A binder at this site on a response regulator from Betaproteobacteria had to cover leucine, isoleucine and phenylalanine side chains while accommodating the histidine, serines, lysines and aspartates among them. Burying nonpolar surface is generally favorable, but polar groups that lose their water need new partners. All structures and outcomes described here were computed rather than measured, with effects on binding judged from models of the complex.

Target sequence: MEWPRSPTEAARQRPIRVLLVEDSPLIRKHLVALLEDSEGINVSDEVDTEAAAIAALDSNSFDAAVVDLQLREGSGFGVLQHLKRHYPDVLAVVLTNSNTPAMRARSLALGAHHFLDKSSEFDRVAELLEALR

Starting minibinder sequence (71 residues): SEAERYRAFLKQNRRELVFFIEMAKFFKARIEALGGGATPNLLRIYAAALKDIPALKREIRKHKVMLRRAQ

Structure prediction before any mutation:
């Protein structure tokens, strides 16, 4: 006869797995520290190009992607297109300095669930990710 | 060209500097509001931003000199 697991163990949730797509190593380091301040969030992959982001998405499972529109090579728009087409259940959060109405509209049309300004809204990312739990 | 390379470095450094200045301002205000209740991780994030700002300012100064010499 198998015993039920303790209620405490059954109530635990595994961390939200996050892909971070950002071209600055310094900004990535600080965003990881900020996001992983929540024990419920794990930045499992960090990439700095569109091609690397697509490769990571195709190779690993994620609950969310935090995507900058300006990348070292390619753009965050290409990442959003790939997410919408192939991984529609992955939460797509744009975090970018390119916060014009046109950039917002294009990002949302390409399937972004949230569009945040990197300089003034970076602190809201963890809240959005924790809502997935 | 070398000049175009240093222009690109400066553009990236300036975007990074804006981000860290705004981040430092945000966390400073939050630490002050908590009145000694800030967690070790919050203090560590703030300290990292404070360290990186002068480092970025030094890189910007260096790249400005290198750009001037490459033109």
């Amino acid at each position: 006869m198998e015993w039920p697991r303790s209620p405490t163990e059954a109530a635990r949730q595994r961390p939200i797995r996050v892909l971070l797509v950002e071209d600055s190593p310094l900004i990535r380091k600080h965003l990881v520290a900020l996001l992983e301040d929540s024990e419920g969030i794990n930045v499992s992959d960090e990439v700095d190009t569109e091609a690397a982001a697509i490769a990571a998405l195709d190779s690993n499972s994620f609950d969310a992607a935090v995507v900058d529109l300006q990348l070292r090579e390619g753009s965050g728009f290409g990442v959003l297109q790939h997410l919408k087409r192939h991984y529609p259940d992955v939460l797509a959060v744009v975090l970018t300095n390119s916060n014009t109405p046109a950039m917002r509209a294009r990002s949302l049309a390409l399937g972004a669930h949230h569009f945040l300004d990197k300089s003034s809204e970076f602190d809201r990312v963890a809240e959005l990710l924790e809502a997935l739990r | 060209s070398e000049a175009e390379r240093y222009r690109a470095f400066l553009k990236q450094n300036r975007r990074e500097l804006v981000f860290f200045i705004e981040m430092a301002k945000f966390f400073k205000a939050r630490i002050e509001a908590l009145g000694g209740g800030a967690t070790p991780n919050l203090l560590r994030i703030y300290a990292a931003a404070l360290k990186d700002i002068p480092a970025l300012k030094r890189e910007i100064r260096k790249h400005k000199v290198m750009l001037r010499r490459a033109q």

The starting binder used two helices. On helix 1, F19, F20, M23, F26 and F27 together covered target L26, I27, H30, L31, L34 and F122, flanked by binder E16 at target S24 and binder E22 at target S119. On helix 2, I45 and L56 lay against target A33 and L26, respectively, while binder N41 and D52 hydrogen-bonded to target D37 and H30. Each step was made on, and compared with, the running best, initially this design. All mutations were in the binder.

Step 1 introduced A49K on helix 2, and predicted binding was much weaker. The alanine had only grazed target H30, and with lysine the binder could not be placed reliably. A long, charged side chain may have been difficult to fit beside the histidine.

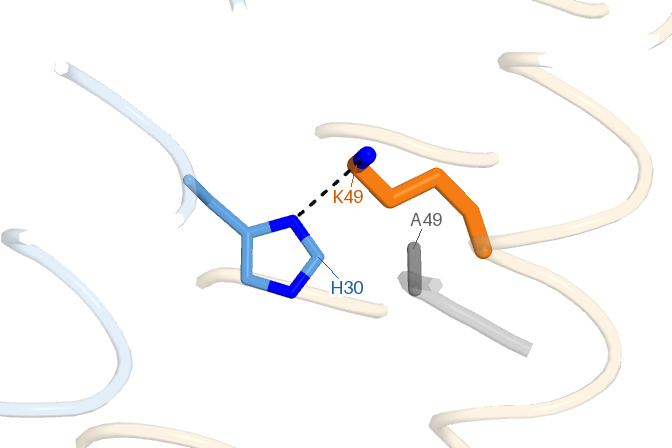
Close-up of A49K with target H30, showing the old side chain in gray, the new one in orange and the target in blue. The close-ups each come from a single predicted structure, whose polar contacts are dashed; the description keeps to bonds found in a majority of the models.

In step 2, E16N/F26I on helix 1 underperformed in silico. Binder E16 had hydrogen-bonded to target S24 and rested against target I27, while binder F26 had covered target F122 and D123. The variant gave no dependable binding geometry. Both replacements probably shortened the binder's reach, but their effects could not be separated.

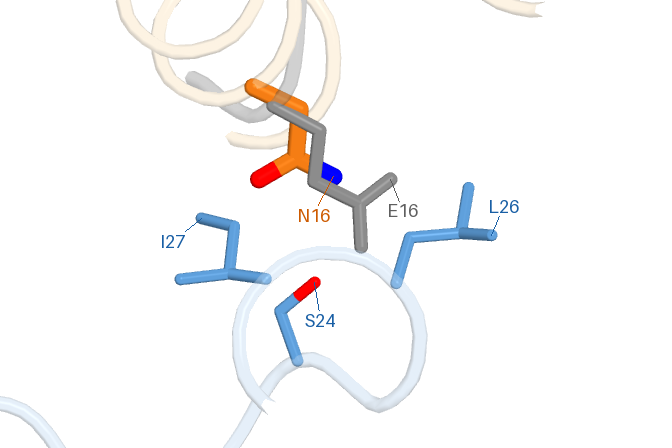
Close-up of E16N with target S24, L26 and I27.

Step 3 combined N41H/A49K on helix 2, and the modelled interaction got much weaker. Histidine replaced the hydrogen-bonding partner of target D37, lysine again replaced the alanine near target H30, and the complex was poorly defined. Because A49K alone had already been very costly, the result said little about histidine except that it offered no rescue.

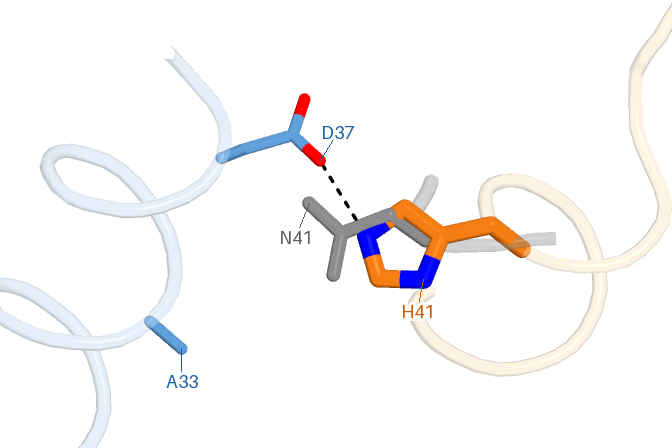
Close-up of N41H with target A33 and D37.

M23D, in step 4, was expected to reduce affinity greatly. The methionine on helix 1 had nestled against target H30 and F122, whereas the aspartate variant lacked a trustworthy docked position. A short carboxylate would probably leave this space unfilled and be costly to strip of water.

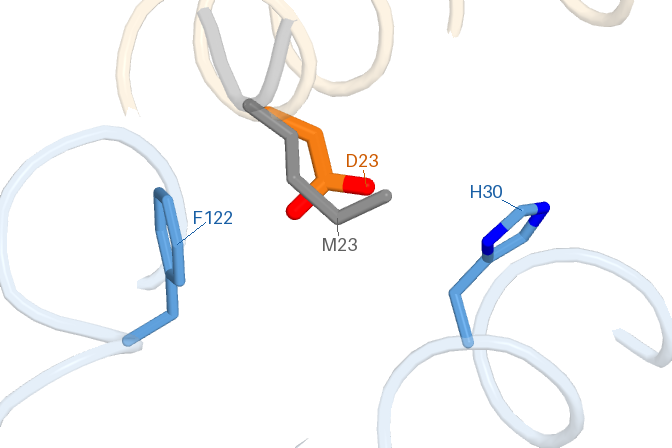
Close-up of M23D, with the variant laid onto the earlier design's pose, alongside target H30 and F122.

With E16W in step 5, predicted binding was far weaker. Tryptophan removed the carboxylate that had hydrogen-bonded to S24 in a target loop, and no reliable complex emerged. Loss of that bond, the bulk of the indole ring, or both could have been responsible. The starting design remained the running best.

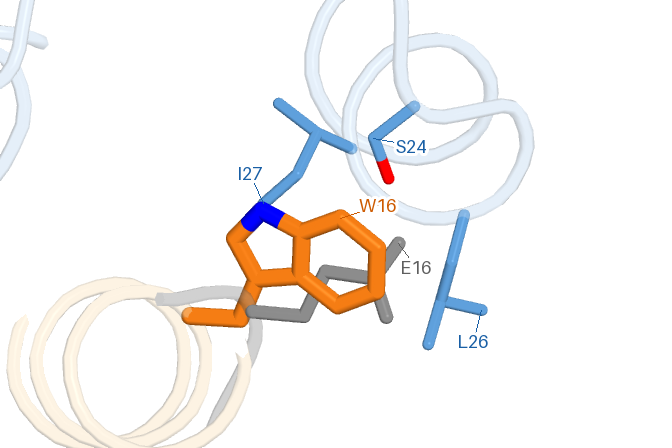
Close-up of E16W with target S24, L26 and I27.

Step 6 introduced R15E/I45M, and the modelled interaction got much stronger. On helix 1, position 15 only skimmed target Q70 and N97, before and after. On helix 2, isoleucine had contacted target A33, whereas the longer, flexible methionine also reached target L34 and D37. Binder D52 additionally gained a salt bridge to target K29. Broader packing was a plausible explanation, although the charge reversal could also have contributed. Both mutations were carried forward in the new running best.

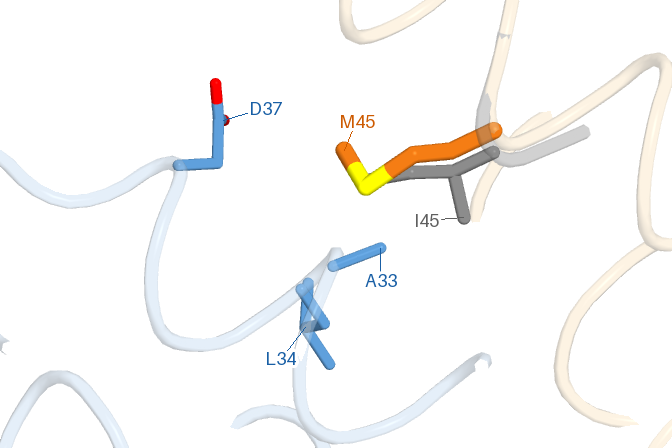
Close-up of I45M with target A33, L34 and D37.

In step 7, K11I/E22L on helix 1 was expected to reduce affinity. Position 11 lost its marginal contact with target Q70, while leucine at position 22 lay against target S119 as glutamate had. Exchanging charged residues for hydrocarbon beside polar loops may have been unfavorable, but the contacts gave no clear cause.

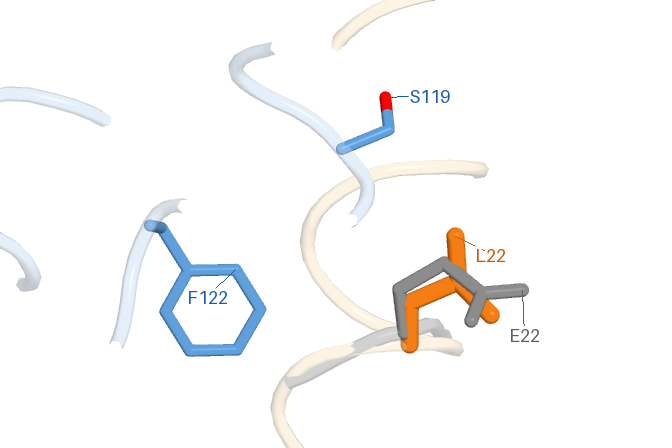
Close-up of E22L with target S119 and F122.

The E15L/N41L variant of step 8 underperformed in silico by a wide margin. Binder L15 settled against target N97, and binder L41 touched target D37 but could not hydrogen-bond to it. Binder M45 also lost contact with that aspartate, and the salt bridge from binder D52 to target K29 disappeared. The new nonpolar contacts apparently did not compensate for these losses, though neither leucine was tested alone.

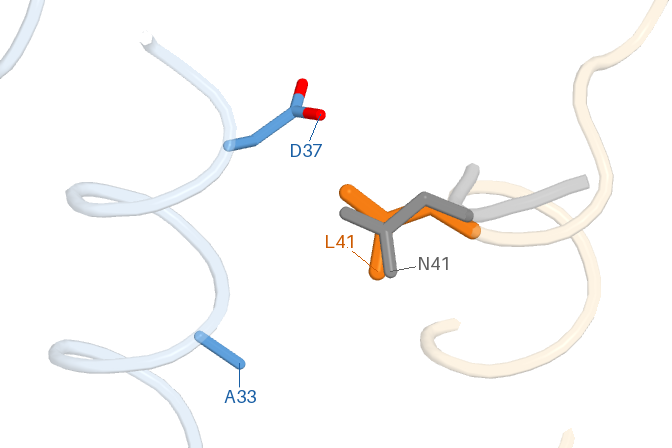
Close-up of N41L with target A33 and D37.

Step 9 made A48V on helix 2, and predicted binding was weaker. Valine pressed against target H30, which alanine had only brushed, and binder E16 gained contact with target L26. However, binder F20 lost target I27, binder M45 lost target L34, and binder D52 lost its salt bridge. The branched side chain may have shifted the helices enough to disturb packing elsewhere.

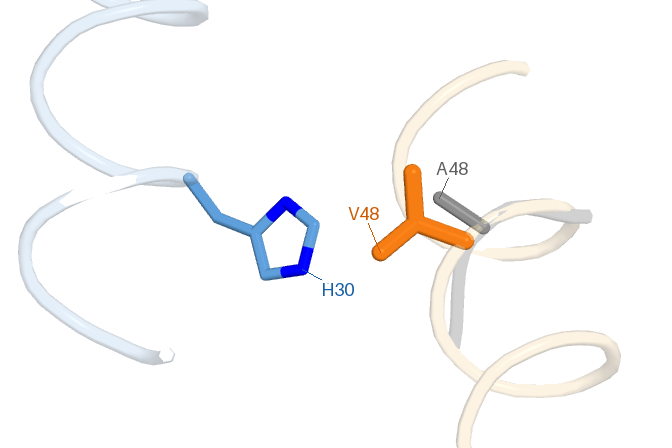
Close-up of A48V, with the old binder laid onto the new pose, alongside target H30.

With M23R in step 10, the modelled interaction got far weaker. In the running best, this methionine contacted target H30, L34 and F122; with arginine, the binder's placement was uncertain. Together with M23D, this suggested that the largely nonpolar patch accepted neither a short acid nor a long base.

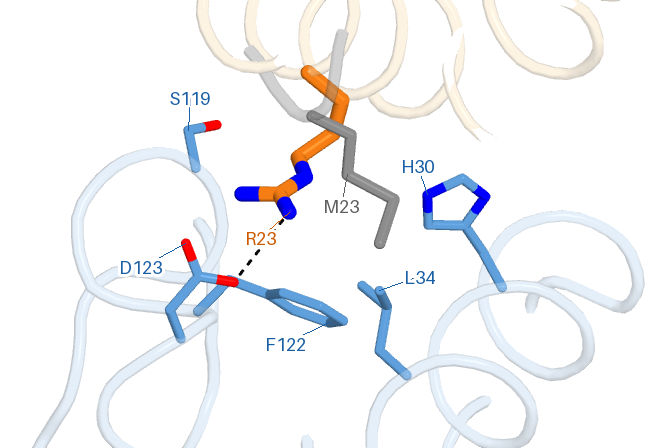
Close-up of M23R with target H30, L34, S119, F122 and D123.

F20L on helix 1, in step 11, was expected to enhance affinity. Leucine kept the phenylalanine's contacts with target L26 and H30 but gave up target I27. Meanwhile, binder E16 and D52 both gained packing against target L26, and the latter also against target H30. The smaller hydrophobic residue may have let its neighbors settle closer. F20L joined R15E/I45M in the running best.

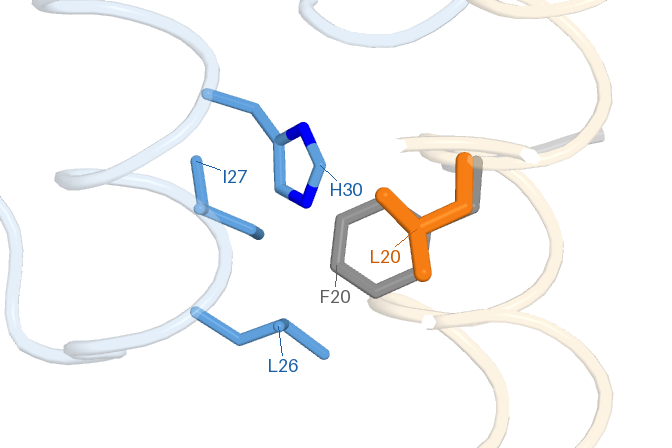
Close-up of F20L with target L26, I27 and H30.

Step 12 introduced R30M/A49N, and predicted binding was about the same. Position 30 on helix 1 lost its faint contact with target L34, and binder M45 also withdrew from that leucine. Binder N49 formed a hydrogen bond to target H30, which alanine could not offer. Gains and losses may have cancelled, and position 49 evidently could hold a modest polar group in this setting. Neither mutation was retained.

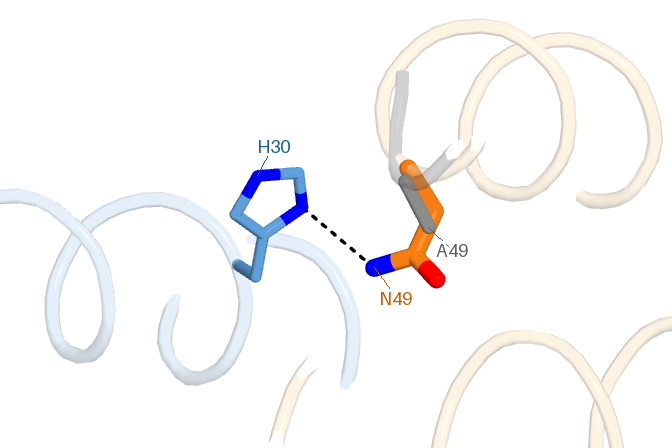
Close-up of A49N with target H30.

In step 13, E22I/F26R performed on a par with the running best in silico. Isoleucine kept the contact with target S119 and added target F122. Arginine gave up the phenylalanine's packing against target F122, but formed a salt bridge to target D123 and a hydrogen bond to the backbone of target S120. Elsewhere, binder E15 lost target N97 and binder M23 lost target L34. The isoleucine may have partly replaced the missing ring, so arginine alone could not be assumed neutral. The pair was not carried forward.

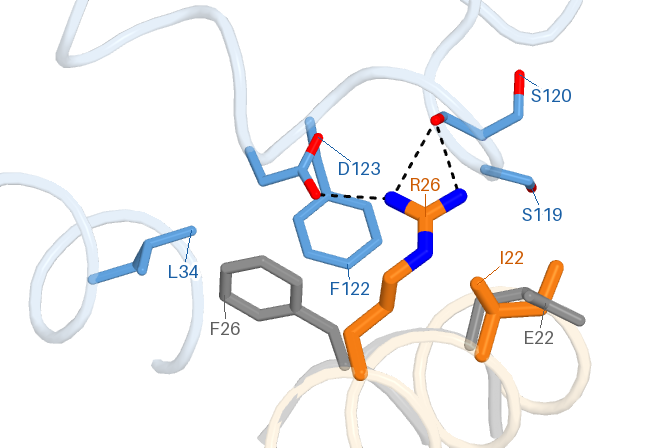
Close-up of E22I/F26R with target L34, S119, S120, F122 and D123.

Q12N/A48T, in step 14, left the modelled interaction essentially unchanged. Shortening position 12 on helix 1 removed a hydrogen bond to target D23, while threonine at position 48 made fuller contact with target H30 than alanine had. These effects may have offset each other, or both may have been small. The losses elsewhere seen with the similarly shaped valine did not recur. The running best stood.

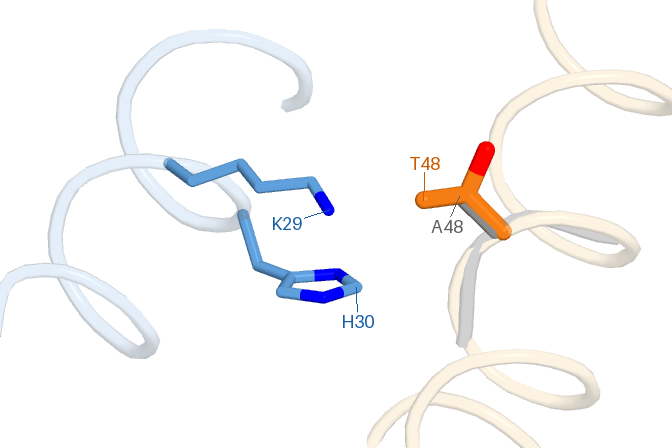
Close-up of A48T with target K29 and H30.

Step 15 made N41K, with no appreciable change in expected affinity. Asparagine had hydrogen-bonded to target D37; lysine instead lay along that residue and bonded to the backbone of target E36. One polar attachment seemed to substitute for another, and the asparagine was kept.

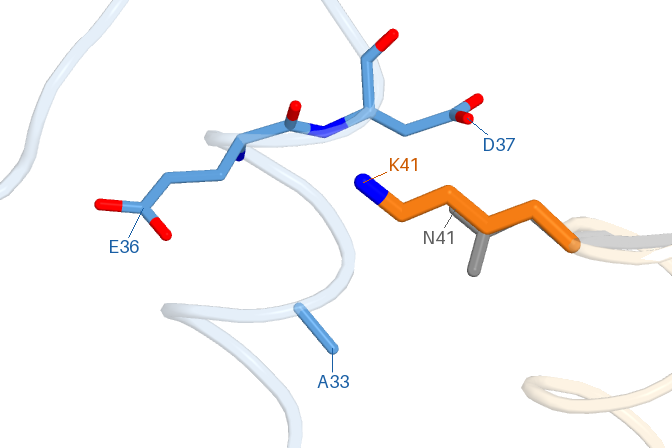
Close-up of N41K with target A33, E36 and D37.

With M45F in step 16, predicted binding was much weaker. Methionine had spanned target A33, L34 and D37, but phenylalanine contacted only the alanine. Binder N41 also lost its hydrogen bond to target D37, and binder D52 its packing against target H30. The rigid ring probably could not follow the surface as methionine did and so displaced helix 2.

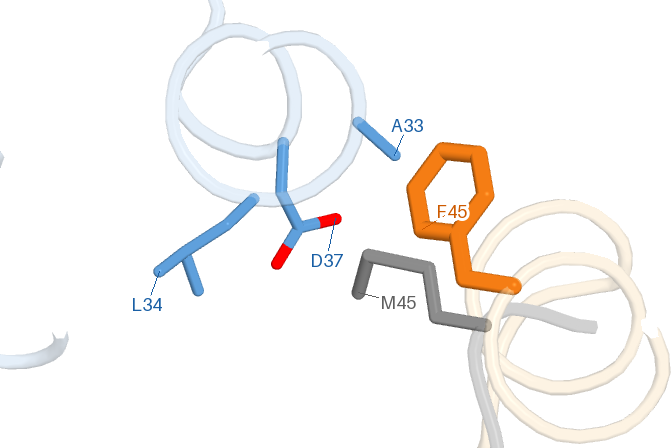
Close-up of M45F with target A33, L34 and D37.

In step 17, E15Q/N41R roughly matched the running best in silico. Glutamine preserved the contact with target N97. Arginine replaced the asparagine's hydrogen bond to target D37 with a salt bridge and bonded to the backbone of target A33, while binder M45 lost target L34. The added polar interactions may have been balanced by lost packing or the cost of shedding water. The pair was not kept.

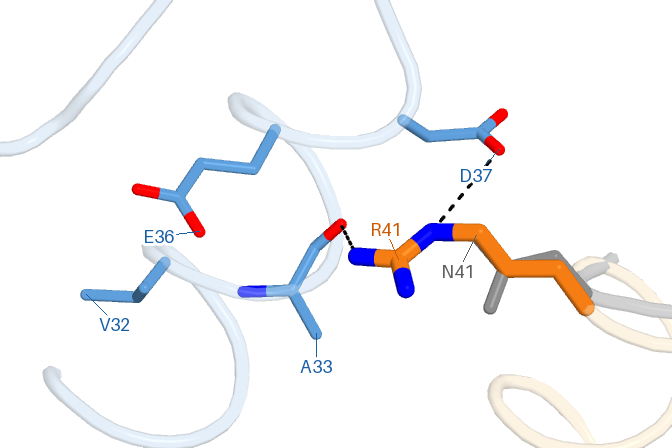
Close-up of N41R with target V32, A33, E36 and D37.

Step 18 made E15Q alone, and predicted binding was again about the same. Glutamine and glutamate both rested against target N97, suggesting that a negative charge was unnecessary here and that N41R had also been close to neutral in the preceding step. The glutamate was retained.

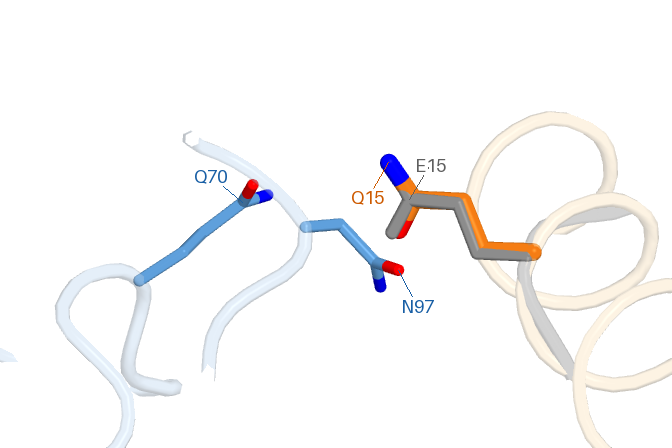
Close-up of E15Q with target Q70 and N97.

The best design overall was therefore R15E/F20L/I45M, from step 11. Its predicted binding was much stronger than that of the starting design, and its interface was modelled with confidence.

Final minibinder sequence: SEAERYRAFLKQNREELVFLIEMAKFFKARIEALGGGATPNLLRMYAAALKDIPALKREIRKHKVMLRRAQ

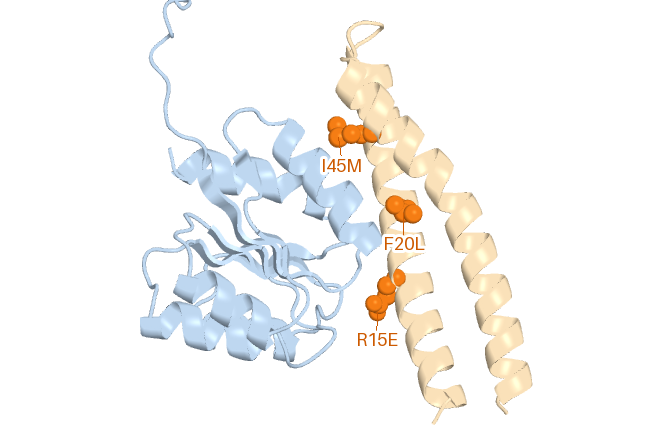
The whole final complex, with the target in pale blue, the binder in pale orange and the side chains changed by R15E/F20L/I45M as orange spheres.

Taken together, the predictions favored a closely fitted hydrophobic center. On helix 1, binder F19, L20, M23, F26 and F27 covered target L26, I27, H30, L34 and F122. On helix 2, binder M45 spanned target A33, L34 and D37, and binder L56 met target L26. Leucine was preferred to phenylalanine at position 20, as was methionine at position 45, so shape appeared to matter more than size. Binder F19, F27, D52 and L56 were never varied, and their importance was inferred from contacts alone.

Around this center, the predictions favored polar partners for polar groups: binder E16 for target S24, binder D52 for target K29 and H30, and a hydrogen-bond donor such as asparagine, lysine or arginine at binder position 41, near target D37. Binder position 15 accepted glutamate or glutamine. The models disfavored either charge at binder position 23, tryptophan at 16, phenylalanine at 45, and valine at 48 or lysine at 49 beside target H30, as well as the paired hydrophobic replacements at binder positions 11 and 22 or 15 and 41.